Engineer: How does a small protein grip a site that mixes open strand backbone, greasy side chains and charges of both signs? The target is bacterial aminodeoxychorismate/anthranilate synthase component 2, and the binder is a 74-residue minibinder.

Target sequence: MPLLGICLGHQSIGYAFGGEVVRAERIMHGKVSPVEHDGKTIFAGLPNPFPAGRYHSLLVRPESLPSCLEVSARTAEGEIMGLRHRDYPVEGIQFHPESVLTPQGKRIFRNFLKHIRRKEHG

Starting binder: GREEEREDEREVERIMREEARVVRLAEELHRRGGGGAYAIIRARLYVILFSVLYSEEAVAEHMRLFVRLIRRAL

Folding the sequences together gives this model.
């Protein structure tokens, strides 16, 4: 079952597969950060970096990220902003695609739906 | 095709509306001392886990729920 986790959902993916969720060094409440990404799956065709709204005090710790997860997006400071399971159709994003602070946010959902359809058909 | 794109766009709008609803609910509940709100957006082919939380107690409770859902989706 394809799954997208947003904010706590993203952190829960990290935790469920053996990672750690810790207090962020920078607590972000209604702030914008440039997000760098790998251009794959939900990030296909998005500007790199793109601005994203952040509303969180917790992050997935990079140093203990389990090998079954890959980082799909991050800030220039190294904060994980996106995760993808290497085998299962499971992705997470730390930022809020629904926020007005994330102008490209609908594209995240559009790409997610497209990616699901491509996997189902082929 | 174009029909699939239109269907996707309608679904994107549904997702956006549901998430906006959860944000508004969480803000209202926060004003009353509540810990936040969440949504599990389900469709035949996908699940989206989304939350807006204002307390560490709510985070822990909702994370336990989301971890169970992630494991069952595998």
């Amino acid at each position: 079952m394809p799954l997208l986790g947003i904010c706590l959902g993203h952190q829960s993916i990290g935790y469920a597969f053996g990672g750690e969720v810790v207090r962020a060094e920078r607590i972000m409440h209604g702030k914008v950060s440039p997000v760098e990404h790998d251009g794959k799956t939900i990030f296909a065709g998005l500007p790199n970096p793109f601005p994203a709204g952040r509303y969180h005090s917790l992050l997935v710790r990079p140093e203990s990220l389990p090998s079954c997860l890959e980082v799909s997006a991050r800030t220039a400071e190294g904060e994980i902003m996106g995760l993808r399971h290497r085998d299962y159709p499971v992705e997470g994003i730390q930022f809020h695609p629904e926020s007005v602070l994330t102008p490209q946010g609908k594209r995240i959902f559009r790409n997610f739906l497209k990616h699901i359809r491509r996997k189902e058909h082929g | 095709g174009r029909e699939e794109e239109r269907e996707d766009e309608r679904e994107v709008e549904r997702i956006m509306r549901e998430e906006a609803r959860v944000v508004r609910l969480a803000e209202e509940l926060h004003r009353r001392g509540g810990g936040g709100a969440y949504a599990i957006i389900r469709a035949r082919l996908y699940v989206i886990l989304f939350s807006v939380l204002y307390s560490e107690e709510a985070v822990a409770e909702h994370m336990r729920l989301f971890v169970r859902l992630i494991r069952r989706a595998l």

Analyst: The binder lays a strand against the target's Pro2, Leu4 and Ile6. Its first helix meets the target helix carrying Phe109, and its second meets the one carrying Leu8. Every structure and binding effect here is computed, not measured.

Engineer: What is the verdict on changing the binder's serine 51 to aspartate?

Analyst: Strongly detrimental to predicted binding. Ser51, on the binder's strand, rests against target Leu8, and the variant has no reliable placement. A charge beside that nonpolar side chain is probably costly.

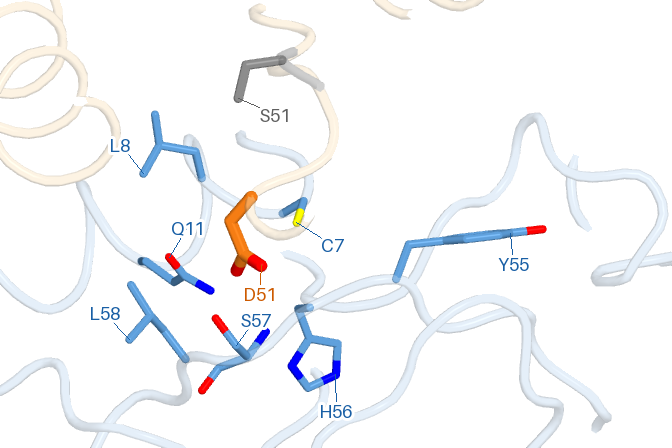
Serine 51 to aspartate, overlaid on the earlier pose near target Leu8, with the old side chain gray, the new orange and target residues blue. The close-ups each come from a single predicted structure, whose polar contacts are dashed; the discussion ignores those that don't recur across predictions.

Engineer: Which way does binding move with isoleucine 15 to leucine plus isoleucine 70 to histidine?

Analyst: Sharply downward in the prediction, with no trustworthy pose. First-helix Ile15 touches target Phe109, while second-helix Ile70 nestles among target Leu3, Ser12, Ile13 and Phe17. Polar histidine may suit that pocket poorly, but the two effects cannot be separated.

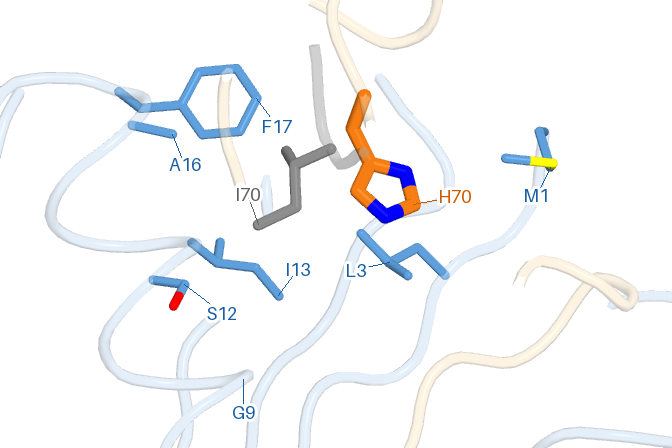
Isoleucine 70 to histidine, near target Leu3, Ile13 and Phe17.

Engineer: Is methionine 63 to phenylalanine with valine 67 to arginine an upgrade or a downgrade?

Analyst: A large predicted downgrade. On the second helix, Met63 lies against target Leu8, Ser12, Tyr15 and Val21, and Val67 against target Ser12 and Ala16. The variant's placement is uncertain; either a rigid ring or a long charged chain could upset this packing.

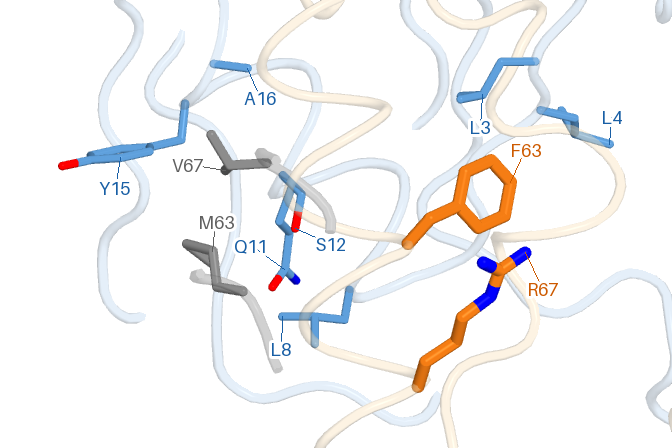
Methionine 63 to phenylalanine and valine 67 to arginine, overlaid near target Ser12 and Tyr15.

Engineer: And the verdict on phenylalanine 66 to aspartate?

Analyst: Computed to be very detrimental. The second helix's Phe66 covers target Leu8 and Gly9. No dependable complex emerges with aspartate, plausibly because a small charged group cannot replace that nonpolar cover.

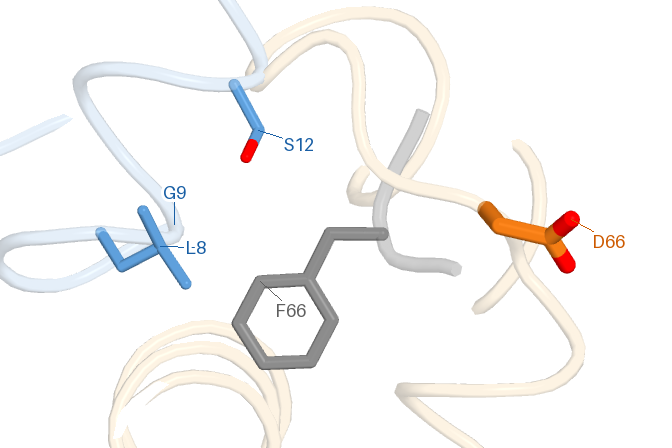
Phenylalanine 66 to aspartate, overlaid near target Leu8 and Gly9.

Engineer: Where does isoleucine 48 to tryptophan take binding?

Analyst: Far downward, as modelled. Ile48 points from the strand toward target Ile6, Phe109 and Phe112. Tryptophan is also hydrophobic but may be too large, although the pose is too uncertain to confirm that.

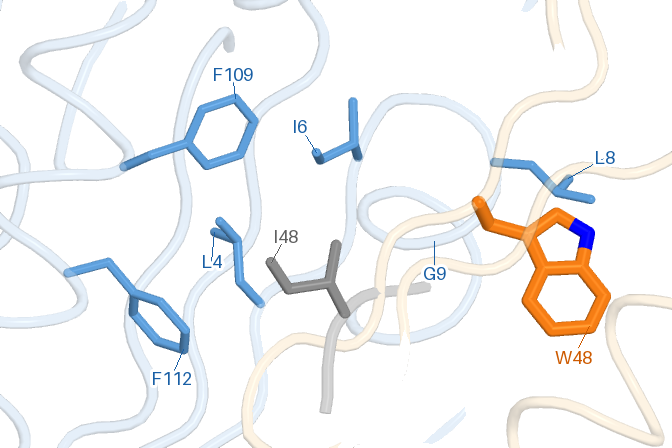
Isoleucine 48 to tryptophan, overlaid near target Ile6, Phe109 and Phe112.

Engineer: Upgrade or downgrade for leucine 49 to serine?

Analyst: A steep predicted downgrade, without a credible pose. Leu49 makes backbone hydrogen bonds to target Leu4 and Ile6 and leans on target Leu3. Serine has the same backbone groups, which suggests the strand needs side-chain packing too.

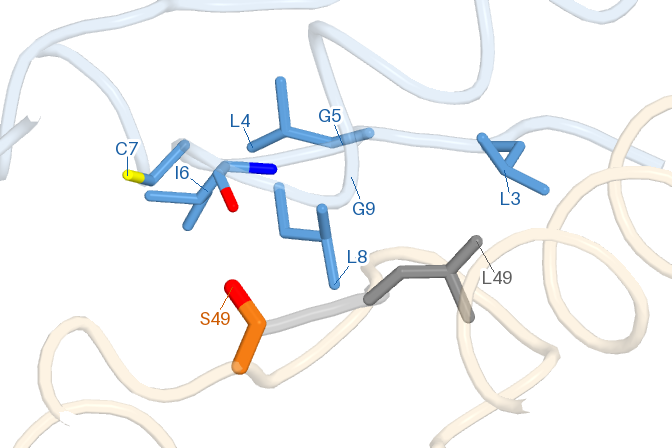
Leucine 49 to serine, overlaid near target Leu3, Leu4 and Ile6.

Engineer: What is the verdict on phenylalanine 50 to valine?

Analyst: About neutral in the prediction, so the starting design remains the current lead. The strand's Phe50 reaches target Ile6, His96 and Glu98; valine keeps only Ile6. New contacts may compensate, including binder Tyr54 with target His29 and binder Val59 with target Leu58.

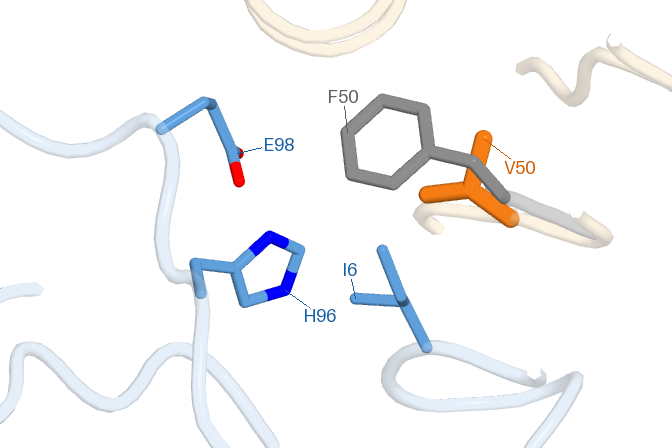
Phenylalanine 50 to valine, near target Ile6, His96 and Glu98.

Engineer: In what direction does isoleucine 48 to tryptophan with histidine 62 to phenylalanine move binding?

Analyst: The computed direction is far downward, with the placement unresolved. His62, on the second helix, only grazes target Leu8. Tryptophan alone already fares badly at Ile48's site beside target Phe109, and phenylalanine does not rescue it.

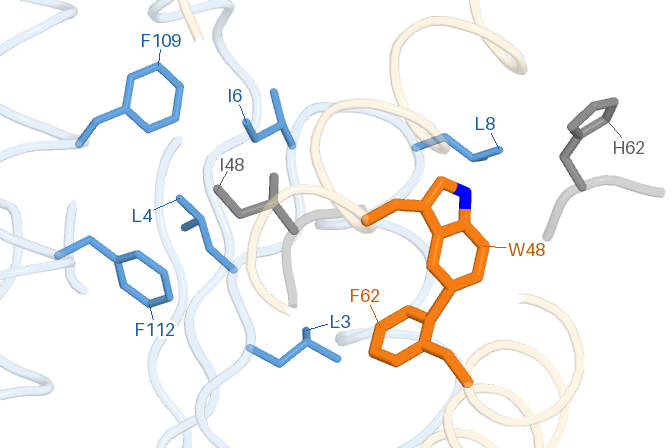
Isoleucine 48 to tryptophan and histidine 62 to phenylalanine, overlaid near target Leu8 and Phe109.

Engineer: Is aspartate 8 to tryptophan an upgrade or a downgrade?

Analyst: A major downgrade is expected. Asp8, on the first helix, touches target Leu113 and forms a salt bridge with target Arg117. Tryptophan cannot pair charges, which may be why no convincing pose appears.

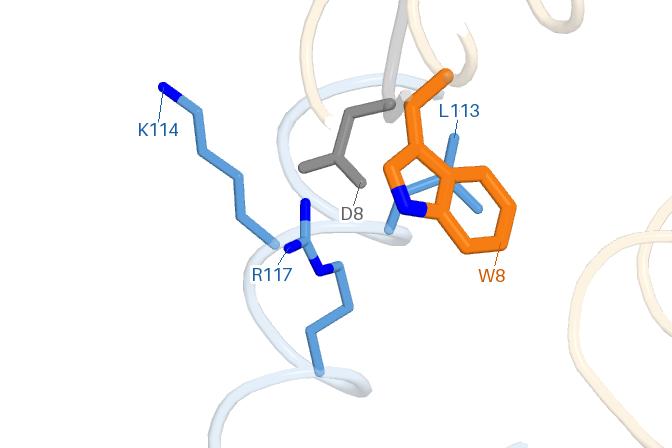
Aspartate 8 to tryptophan, near target Leu113 and Arg117.

Engineer: Your verdict on glutamate 19 to leucine?

Analyst: Beneficial to predicted binding, and this variant becomes the current lead. Glu19, on the first helix, contacts target Glu98 and Phe109, putting two negative charges close together. Leucine keeps both contacts, presumably relieving the repulsion while suiting the aromatic ring.

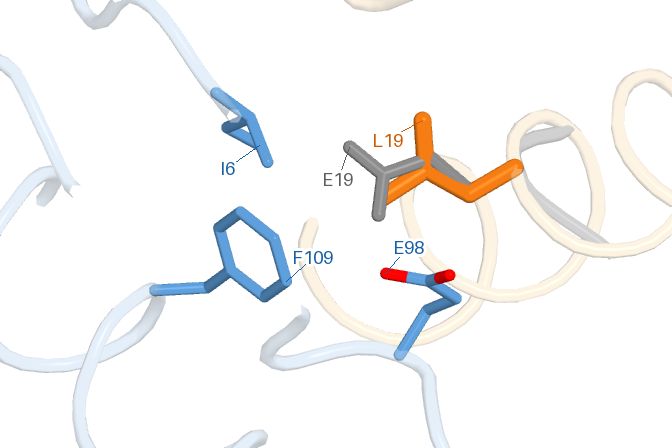
Glutamate 19 to leucine, near target Glu98 and Phe109.

Engineer: Which way does glutamate 7 to tryptophan move binding from there?

Analyst: Steeply downward in the model, which cannot place the variant reliably. First-helix Glu7 merely brushes target Arg117, so the contacts do not explain a loss this large.

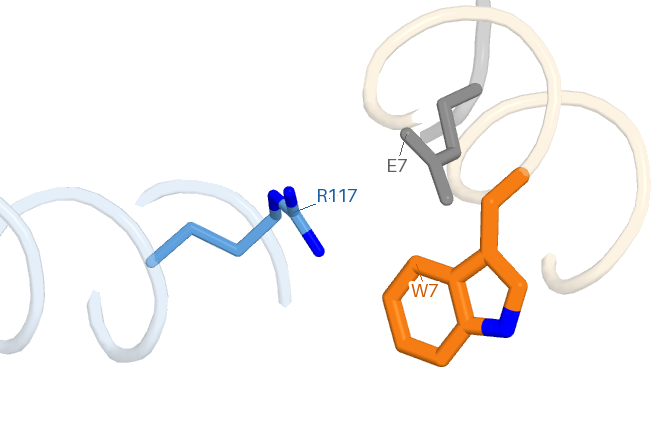
Glutamate 7 to tryptophan, near target Arg117.

Engineer: Upgrade or downgrade for glutamate 4 to aspartate?

Analyst: Neither; a predicted sideways move that is not carried forward. In the current lead, first-helix Glu4 hardly reaches target Arg117. Aspartate settles against it, while binder Leu45 loses target Glu120. Keeping the negative charge probably makes this a mild swap.

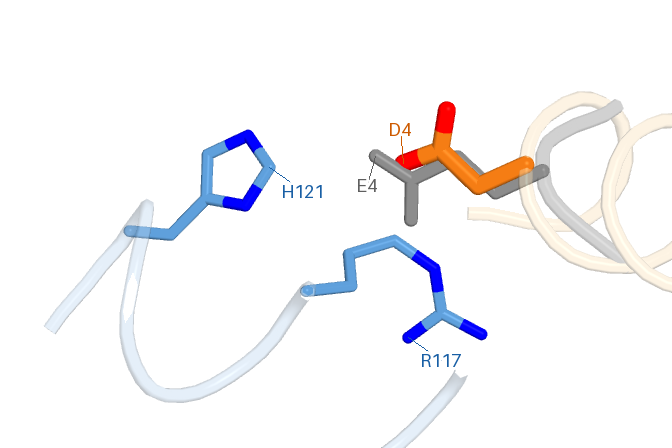
Glutamate 4 to aspartate, near target Arg117 and His121.

Engineer: What is the verdict on arginine 44 to histidine with isoleucine 48 to asparagine?

Analyst: Highly detrimental, by computation, and the pose is doubtful. Arg44, in a loop, skims target Met1. Putting a polar amide in Ile48's hydrophobic site is a plausible cause, but this round isolates neither mutation.

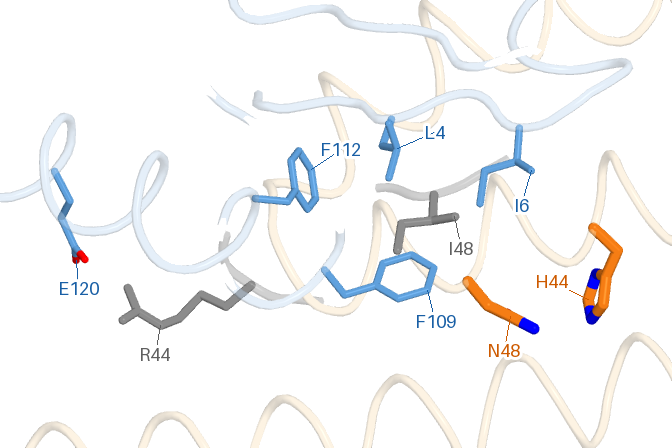
Arginine 44 to histidine and isoleucine 48 to asparagine, overlaid near target Phe109, Phe112 and Glu120.

Engineer: Where does binding go with leucine 53 to glutamate and isoleucine 70 to proline?

Analyst: Far downward, the prediction says. Loop position 53 still touches target Leu8, now with a charged side chain. Proline reaches only target Ala16, abandoning the pocket Ile70 fills, and binder Phe66 loses target Leu8. Proline also tends to disrupt helices, though either mutation could contribute.

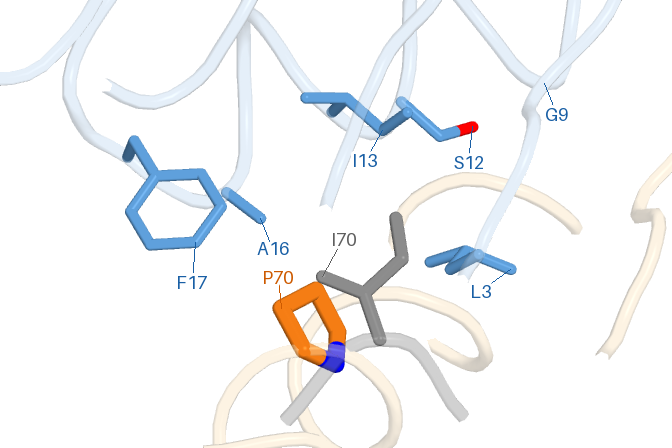
Isoleucine 70 to proline, near target Ile13, Ala16 and Phe17.

Engineer: Is leucine 19 to tyrosine an upgrade or a downgrade?

Analyst: A large modelled downgrade, so leucine stays. Tyrosine retains target Glu98 and Phe109 and even adds target Ile6, so contacts alone do not account for it. Its bulk or its hydroxyl may be hard to accommodate.

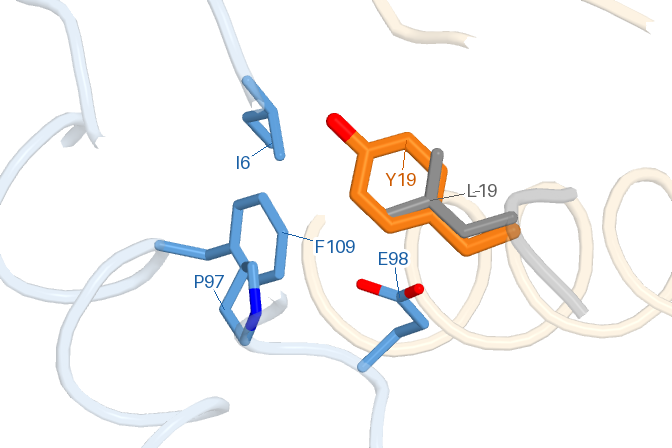
Leucine 19 to tyrosine, near target Ile6, Glu98 and Phe109.

Engineer: And the verdict on valine 23 to histidine?

Analyst: Strongly beneficial in the prediction, and it joins Leu19 in the current lead. Val23, on the first helix, scarcely meets target Glu98. Histidine hydrogen-bonds to that carboxylate and rests against target Tyr55, so the gain likely comes from giving the acid a polar partner. Binder Ser51 also gains a hydrogen bond to the backbone of target Leu8, while binder Ile48 loses target Ile6 and Phe112.

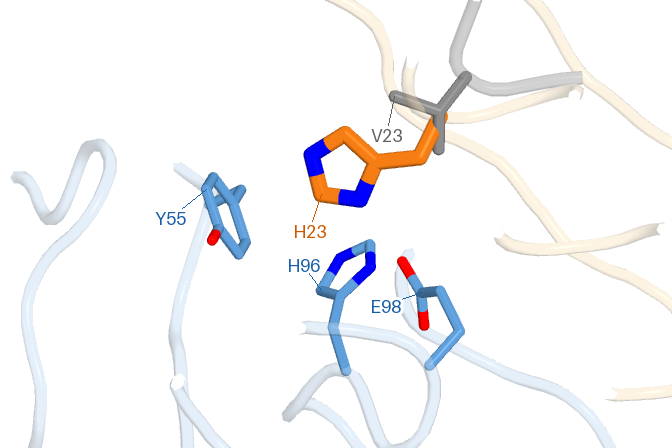
Valine 23 to histidine, near target Tyr55, His96 and Glu98.

Engineer: In what direction do leucine 45 to glycine and tyrosine 54 to leucine move binding?

Analyst: Upward, as computed, and both loop mutations enter the current lead. Position 45 stays at the fringe of the interface, while position 54 trades target His29 for nonpolar target Leu8. Binder Ser51 adds a backbone hydrogen bond with target Ile6, and binder Val52 meets target Tyr55. The strand may sit better, but neither mutation can take sole credit.

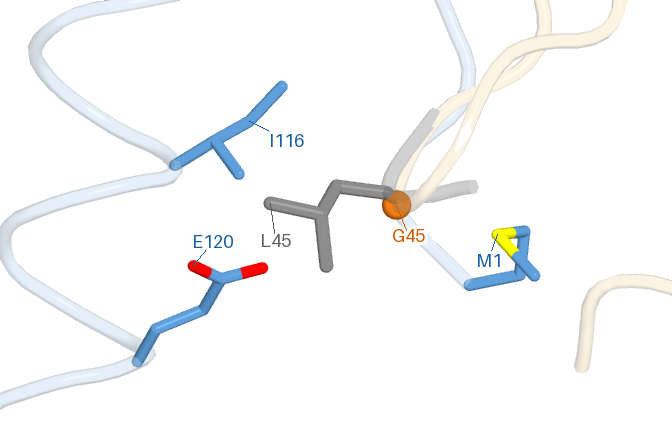
Leucine 45 to glycine, near target Met1, Ile116 and Glu120.

Engineer: Upgrade or downgrade for phenylalanine 50 to lysine?

Analyst: A severe predicted downgrade. Lysine keeps target Ile6 and forms a salt bridge with target Glu98, but loses target His96. Binder His23 no longer packs against that glutamate, and binder Ser51 loses its hydrogen bonds to target Ile6 and Leu8. Since valine is tolerated in the starting design, burying a charge seems a likelier problem than losing the ring.

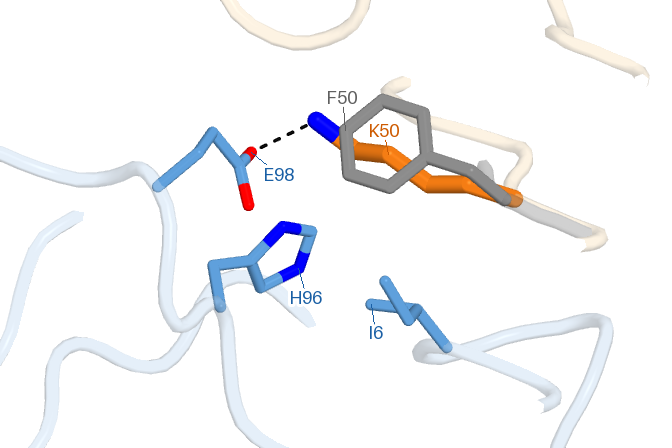
Phenylalanine 50 to lysine, near target Ile6, His96 and Glu98.

Engineer: Which design ranks best overall?

Analyst: The one combining glutamate 19 to leucine, valine 23 to histidine, leucine 45 to glycine and tyrosine 54 to leucine. Its predicted binding is far better than the starting design's, and its interface is modelled with confidence.

Final binder: GREEEREDEREVERIMRELARVHRLAEELHRRGGGGAYAIIRARGYVILFSVLLSEEAVAEHMRLFVRLIRRAL

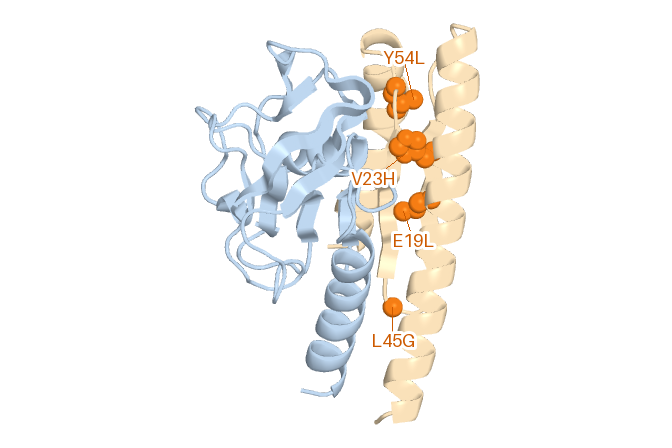
The final complex, with the target pale blue, the binder pale orange and side chains that differ from the start as orange spheres.

Engineer: So what does this target want from a binder?

Analyst: The predictions favor a strand paired through the backbone of binder Val47, Leu49 and Ser51, with nonpolar side chains at 48 to 50: medium-sized at 48, leucine at 49, and some latitude in size at 50. On the binder's second helix, they favor hydrophobic Met63, Phe66, Val67 and Ile70, though only Phe66 is varied alone.

Near target Glu98, they favor a moderate, uncharged side chain at binder position 19 and a hydrogen-bonding histidine at 23. The first helix's acids, including Asp8, match target Lys106, Arg110 and Arg117, and the binder's loop residues Gly45 and Leu54 are favored as a pair.

They disfavor tryptophan at binder positions 7, 8 and 48, tyrosine or glutamate at 19, and charges in the packed core, namely aspartate at 51 or 66 and lysine at 50, even though that lysine makes a salt bridge.